# Reading the interface of a minibinder against a cation transporter

The starting design is a 92-residue minibinder with three helices. Its second helix lies across a helical face of the target, a cation transporter, while the first and third add polar contacts at the edges. All structures and binding effects described here come from a model, and none is an experimental result.

Target sequence: MPYDKLSDLPDAVKDNLPKHAQEIFRAAFNSASKQYDEESRWFATAWAAVENVYEKNSDGKWVKKPDHK

Starting binder sequence: SLEEELEELKKIFLEYIDEVDEILEKLEEEADDDGGDEKVERLVEDAEDAKIALYVNLAFLKVPEPEDIEEAIRKYRKRGERIFNDFLRKVQ

Predicted complex (target, then binder):
Amino acid sequence: MPYDKLSDLPDAVKDNLPKHAQEIFRAAFNSASKQYDEESRWFATAWAAVENVYEKNSDGKWVKKPDHK
Amino acid sequence: SLEEELEELKKIFLEYIDEVDEILEKLEEEADDDGGDEKVERLVEDAEDAKIALYVNLAFLKVPEPEDIEEAIRKYRKRGERIFNDFLRKVQ
Repeated sequence: MPYDKLSDLPDAVKDNLPKHAQEIFRAAFNSASKQYDEESRWFATAWAAVENVYEKNSDGKWVKKPDHK
Repeated sequence: SLEEELEELKKIFLEYIDEVDEILEKLEEEADDDGGDEKVERLVEDAEDAKIALYVNLAFLKVPEPEDIEEAIRKYRKRGERIFNDFLRKVQ
């Protein structure tokens, strides 16, 4: 798996996402690496998964969407 | 049509997530009543893990370009059912 632990995630992810969102990112990225050959698709899938749950607010912080848990 | 099947499958995963959340709410009530039962706390973790896995599964349907959309629908339907049912078996 490309990212075995949260500490293995890119700094941009670790510095900007809450830990719950980092778990989602890691799970989606690693799963996508088994499905697609292109790394760009792994990143796209990981961010899509995060964005199912989180949104960036007007302050630039990632917070959970009101309808998501 | 394939488009209709895809949209139906996205809806199914969201319904699985909603049902896991309903169970999670009940588990949290039991935890309050039982004073921190270790089995209940473990089930809370399992519910959160199942939700993450279902959101990941949903992301694969939203990111375009499976080369074989029919195969992707079958694959992710089966995977989503397994995630949900595996969780239900732990609770029941």

Along the binder's second helix, I52, V56, A59, F60 and V63 cover a surface rich in small side chains, including target A27, A28, A32, A44, T45, A48 and A49. Binder Y55, L58 and K62 gather around target N52. At the edges, binder D21, E25 and K51 reach target K69, and binder K75 hydrogen-bonds to target Q35.

Every mutation is in the binder. Each mutant is made from and compared with the baseline, the best design so far, which is initially the starting design.

## The second helix and its neighbors

What follows from Y55->F with K75->M? Binder Y55 rests against target N52, V53 and H68 and has a backbone hydrogen bond with N52, while K75 hydrogen-bonds to target Q35.

Prediction: The mutant is far less likely to bind, by the model, which finds no reliable placement for it. Both mutations remove a polar group, so lost hydrogen bonding may be responsible, but their effects cannot be separated.

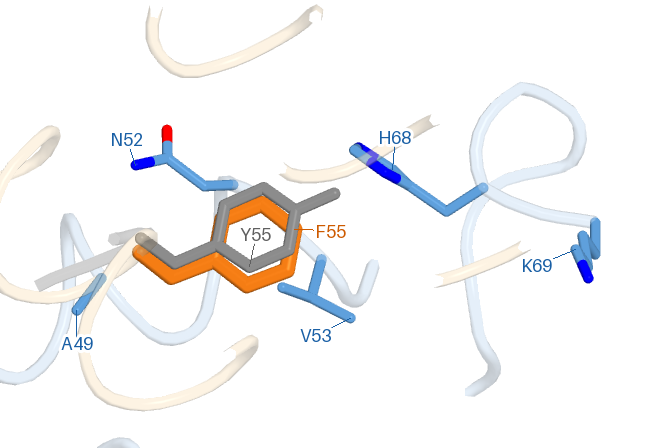
Y55->F near target A49, N52, V53, H68 and K69, with the old side chain in gray, the new one in orange and target residues in blue. Each close-up shows one of several predicted models, with close polar atoms joined by dashes; a bond that most other predictions lack is treated as absent in the text.

How does the binder fare with P64->A and E65->R, in the loop after the second helix? P64 has no stable contact with the target, and E65 only grazes target R41.

Prediction: Computed binding goes up sharply, and this mutant becomes the baseline. A64 makes no lasting contact, but R65 forms a salt bridge with target E38 and lies against target R41 despite their like charges. The new salt bridge is a plausible cause, although replacing proline could also help by freeing the loop.

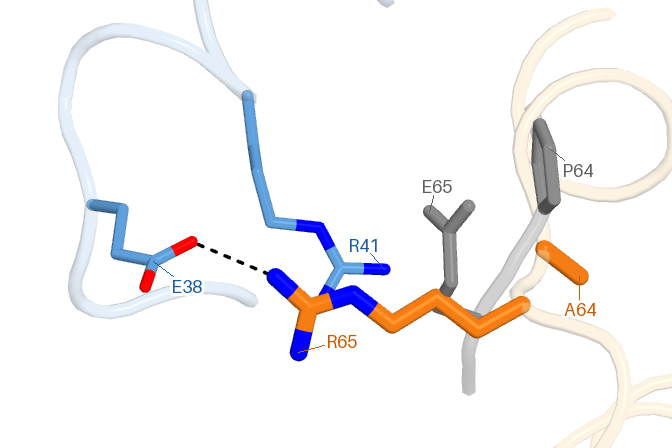
E65->R and P64->A with target E38 and R41.

What if Y55->F is paired with R65->E? In this baseline, Y55 keeps its earlier contacts and also hydrogen-bonds to target H68, and R65 engages target E38 and R41.

Prediction: The modelled interface deteriorates severely, leaving no trustworthy bound arrangement. Phenylalanine lacks the hydroxyl for a side-chain hydrogen bond, and glutamate cannot form a salt bridge with target E38. Either loss, or both, could matter.

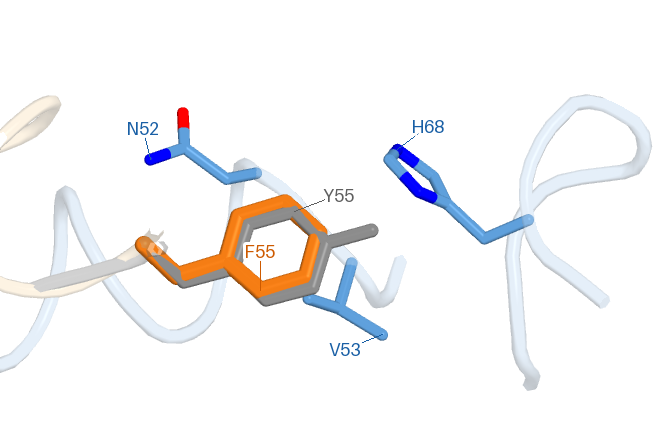
Y55->F beside target N52, V53 and H68.

What do L58->K and F60->R do together? Binder L58 leans on target N52, and F60 sits among target S31, A32, Q35, Y36 and T45.

Prediction: This is expected to be a much weaker binder, and the model cannot settle on how it docks. Two hydrophobic side chains become charged, and the cost of shielding those charges from water probably works against the complex.

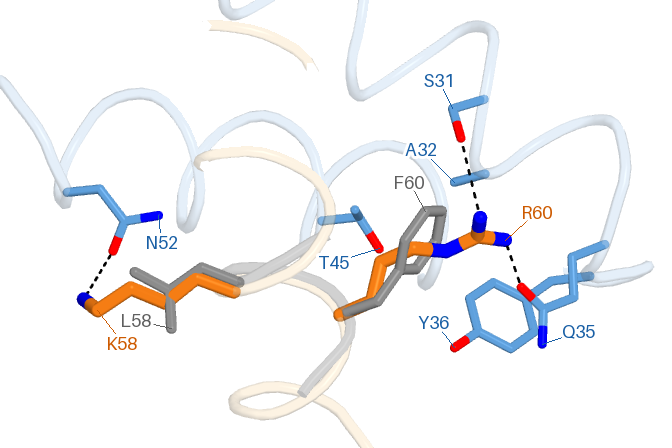
F60->R and L58->K with target S31, A32, Q35, Y36, T45 and N52.

How does the interface respond to Y55->K and V56->F? Y55 contacts target N52, V53 and H68, while V56 fits against target A27 and A28.

Prediction: Computed binding falls steeply, with no dependable picture of the complex. Lysine gives up the aromatic ring, and phenylalanine may be too bulky where valine meets the target's alanines. Neither explanation is tested separately.

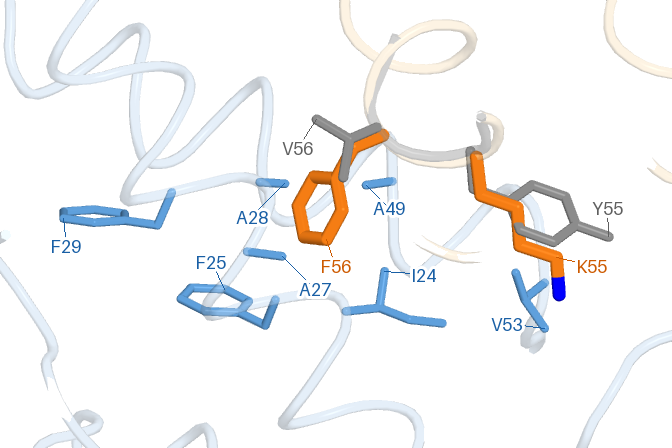
V56->F and Y55->K, with the mutant laid onto the earlier design's pose, near target I24, A27, A28, A49 and V53.

What is the effect of L58->F with R79->L? L58 touches target N52, and R79, in the third helix, just brushes target Q35.

Prediction: By the model, binding becomes much less likely. F58 still touches target N52, and L79 has no persistent partner. These modest contact changes do not explain so large a drop.

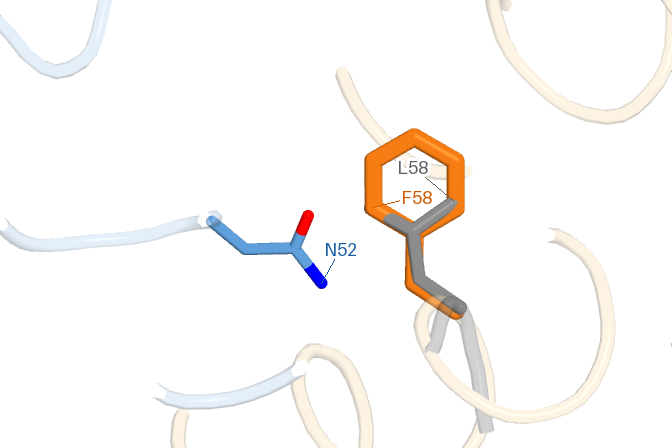
L58->F next to target N52.

What happens with F60->D alone? The original ring lies against target S31, A32, Q35, Y36 and T45.

Prediction: The modelled interface deteriorates greatly. D60 hydrogen-bonds to target Q35 but loses the ring's broad packing. This patch appears to need a large nonpolar surface, for which a short charged side chain is a poor substitute, even with a new hydrogen bond.

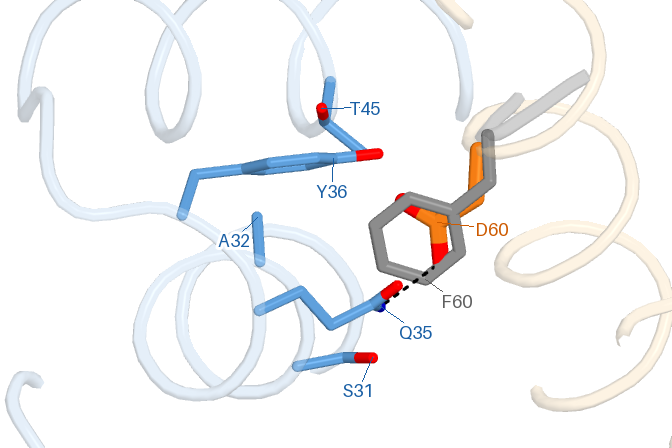
F60->D among target S31, A32, Q35, Y36 and T45.

What does L58->F do by itself, replacing the leucine that rests on target N52?

Prediction: Computed binding goes down by a wide margin, so this mutation needs no help from R79->L to do harm. F58 still meets target N52. Elsewhere, binder Y55 gains contact with target I24 but loses its hydrogen bond to target H68, and binder K75 loses its bond to target Q35. The larger ring may shift how the whole binder sits.

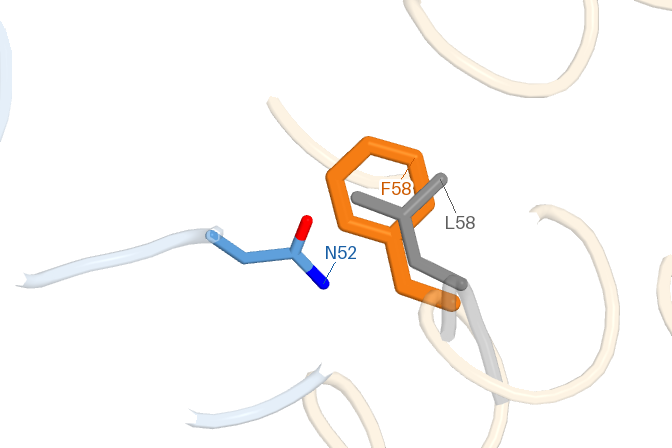
L58->F with target N52.

How do Y55->R and F60->Y fare together? Y55 lies against target N52, V53 and H68, and F60 occupies the patch around target A32, Y36 and T45.

Prediction: A far weaker binder is expected, and no convincing docked structure emerges. Arginine may not reproduce the packing of the ring at position 55, and the added hydroxyl at position 60 may lack room or a partner. The blame cannot be assigned to either alone.

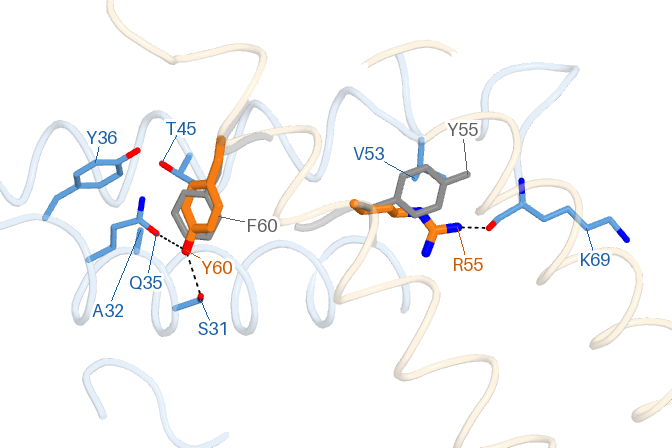
F60->Y and Y55->R with target S31, A32, Q35, Y36, T45, V53 and K69.

## The rim and the surfaces beyond it

What comes of D68->E in the binder's third helix, where the aspartate has no steady partner on the target?

Prediction: The modelled interface improves, and E68 joins A64 and R65 in the baseline. It forms a salt bridge with target R41, probably because the extra methylene brings the carboxylate within reach. Its negative charge may also ease the closeness of binder R65 to that arginine.

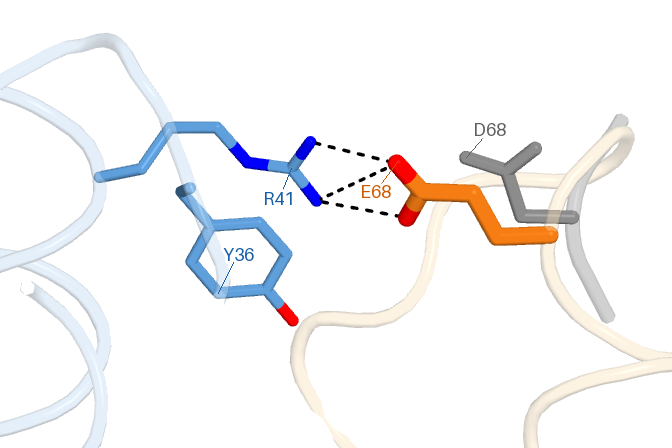
D68->E near target Y36 and R41.

What about K39->R, at a second-helix position that makes no sustained contact with the target?

Prediction: Computed binding stays about the same, and the baseline is kept. R39 also finds no partner, which fits a neutral, charge-preserving swap away from the interface. Binder I52 loses its contact with target I24 at no evident cost.

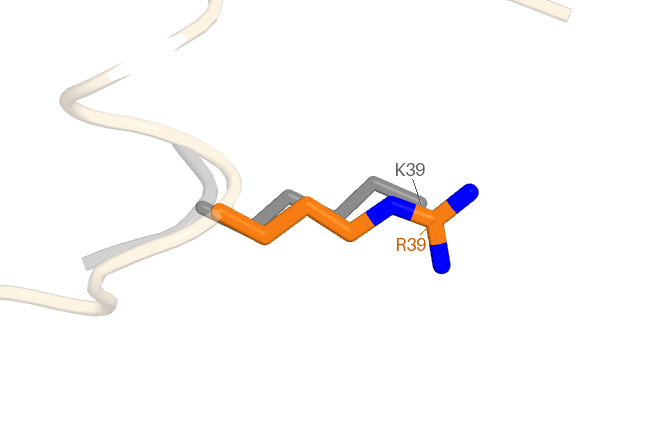
K39->R, with no target residue close enough to be drawn.

How do V20->I and D21->E in the first helix affect the design? In the current baseline, neither V20 nor D21 holds a stable contact with the target.

Prediction: The mutant is about as likely to bind as the baseline, by the model, and is not carried forward. I20 stays out of contact, while E21 touches target K69. That lysine ends the target chain and may be too mobile to offer much.

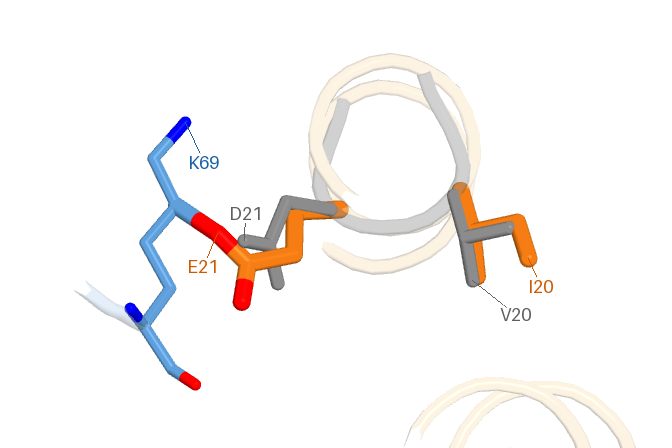
D21->E and V20->I with target K69.

What results from combining L14->E with D21->E? Neither of the original first-helix residues consistently touches the target.

Prediction: The modelled interface is about as good as before, so the baseline stands. E14 has no partner, E21 lies against target K69, and binder I52 slips from target I24. Together these changes seem to carry little weight.

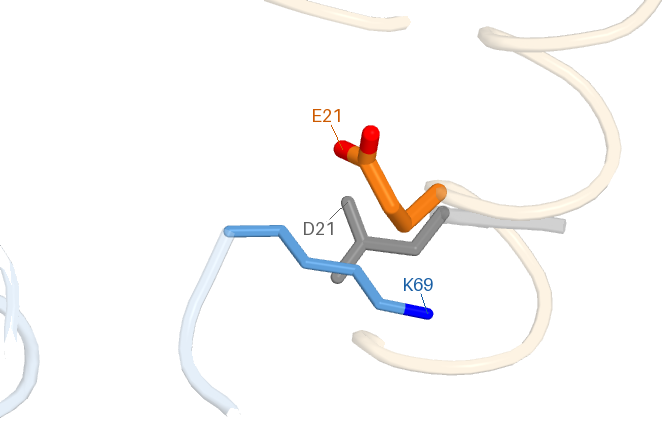
D21->E beside target K69.

And if D21->E comes with E81->R in the third helix? Like D21, E81 has no regular contact with the target.

Prediction: Computed binding is essentially unchanged, and neither mutation is kept. E21 again reaches target K69. R81 engages nothing on the target, which may be why reversing its charge is tolerated.

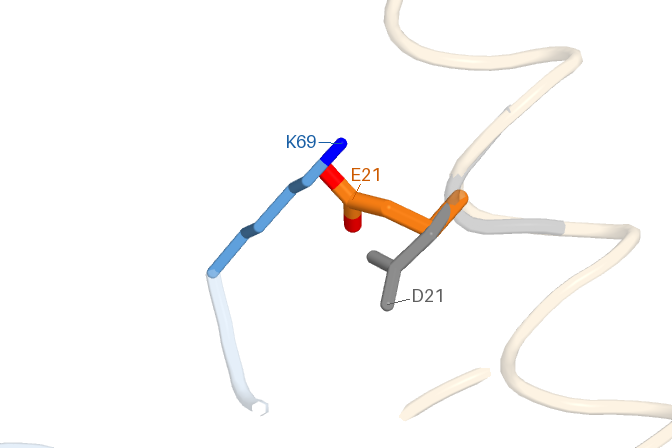
D21->E and target K69.

What does D21->E do alongside D37->N, in the loop before the second helix? Both aspartates lack lasting target contacts.

Prediction: The mutant is expected to bind about as well as the baseline, which stays in place. N37 makes no stable contact, and E21 touches target K69. Across these pairings, that added contact brings no apparent benefit.

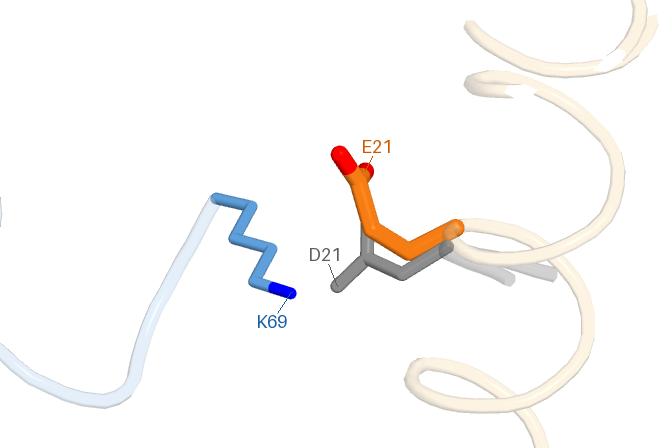
D21->E near target K69.

How does the design respond to N85->E, at a third-helix position with no settled target contact?

Prediction: Computed binding holds level, and the mutation is not adopted. E85 does not engage the target either, so its new charge is probably too distant to matter.

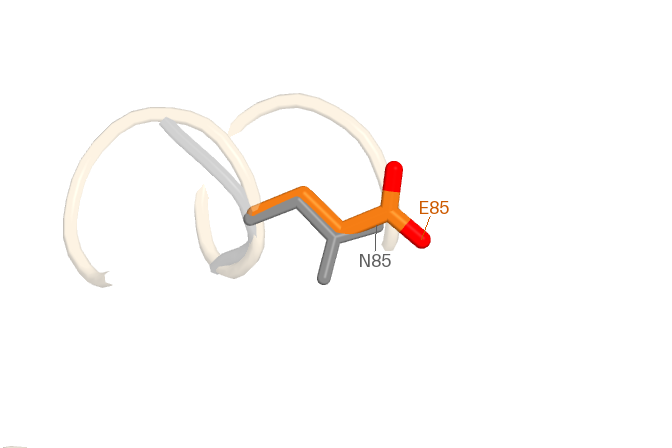
N85->E, with no target residue near enough to show.

## The flanks of the second helix and the first helix

What happens when I52->F accompanies R65->Y? Binder I52 rests on target I24, while R65 pairs with target E38 and lies along target R41.

Prediction: The mutant is much less likely to bind, by the model. F52 spreads over target E23, I24 and A27, and Y65 still touches target R41 but forms no salt bridge. Binder V56 also loses target A27, and binder K75 loses its hydrogen bond to target Q35. The missing charge pair, a wedging effect of the larger ring at position 52, or both could account for the decline.

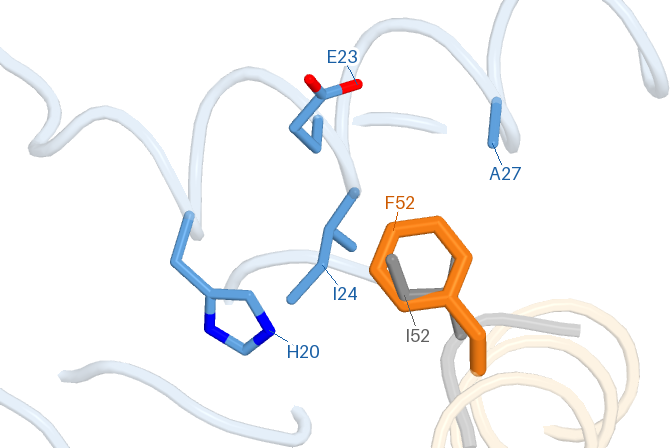
I52->F with target H20, E23, I24 and A27.

What does L14->E do on its own, given that the leucine has no enduring contact with the target?

Prediction: The modelled interface neither improves nor deteriorates appreciably, and the baseline remains. E14 forms no steady contact, suggesting that this position contributes little to recognition.

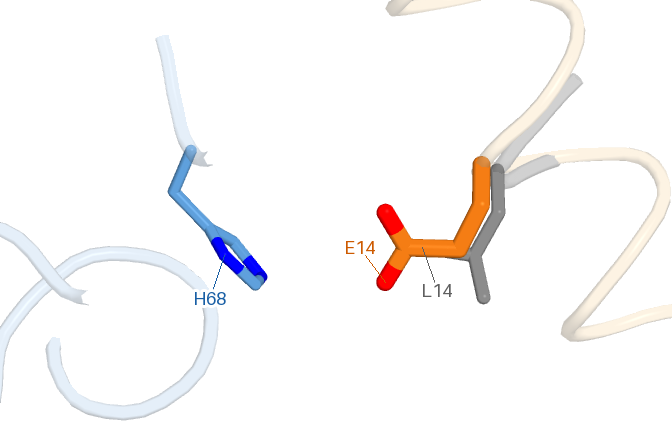
L14->E with target H68.

What is the effect of I52->N, which puts a polar amide where isoleucine meets target I24?

Prediction: Computed binding goes down, and the mutation is left behind. The binder's new asparagine hydrogen-bonds to target H20 but no longer packs against target I24. A nonpolar side chain seems to suit this spot better. The lost contact alone is an incomplete explanation, since it also disappears in some neutral mutants.

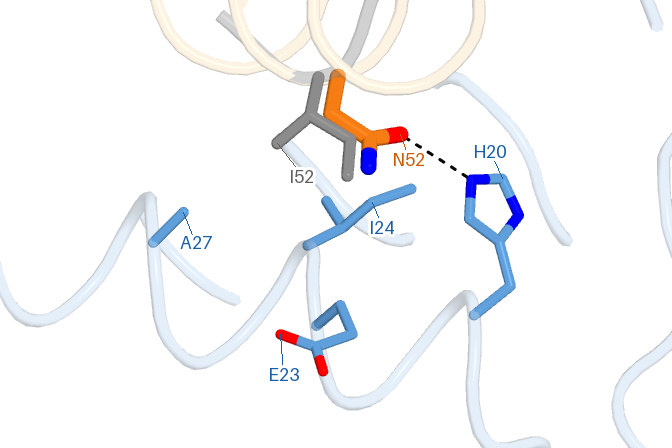
I52->N near target H20, E23, I24 and A27.

## The whole interface

The best design carries P64->A, E65->R and D68->E, and it is expected to be a much stronger binder than the starting design. The model is confident in its interface, which also includes a hydrogen bond from binder Y76 to target Q35.

Final binder sequence: SLEEELEELKKIFLEYIDEVDEILEKLEEEADDDGGDEKVERLVEDAEDAKIALYVNLAFLKVARPEEIEEAIRKYRKRGERIFNDFLRKVQ

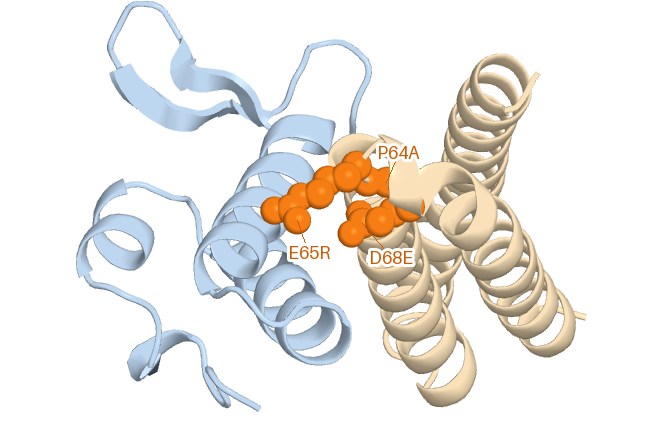
The final complex, with the target in pale blue, the binder in pale orange and the side chains that differ from the start as orange spheres.

For this target, the predictions favor a closely fitted, largely hydrophobic helix. Single mutations support phenylalanine over aspartate at binder position 60, against target A32, Y36 and T45; leucine over phenylalanine at 58, beside target N52; and isoleucine over asparagine at 52, against target I24. Tyrosine at 55 and a compact valine at 56 also look worth keeping, although they change only in pairs of mutations. Binder A59, K62 and V63 complete this face but are untested.

At the rim, the predictions favor long, complementary charges: arginine at binder position 65 for target E38, introduced together with alanine at 64, and glutamate at 68 for target R41. Binder K75 and Y76 supply hydrogen bonds to target Q35. Extra contact with target K69 and changes away from the interface offer little. What the predictions advise against is adding charge or bulk to the packed face, or trading its nonpolar packing for an isolated hydrogen bond.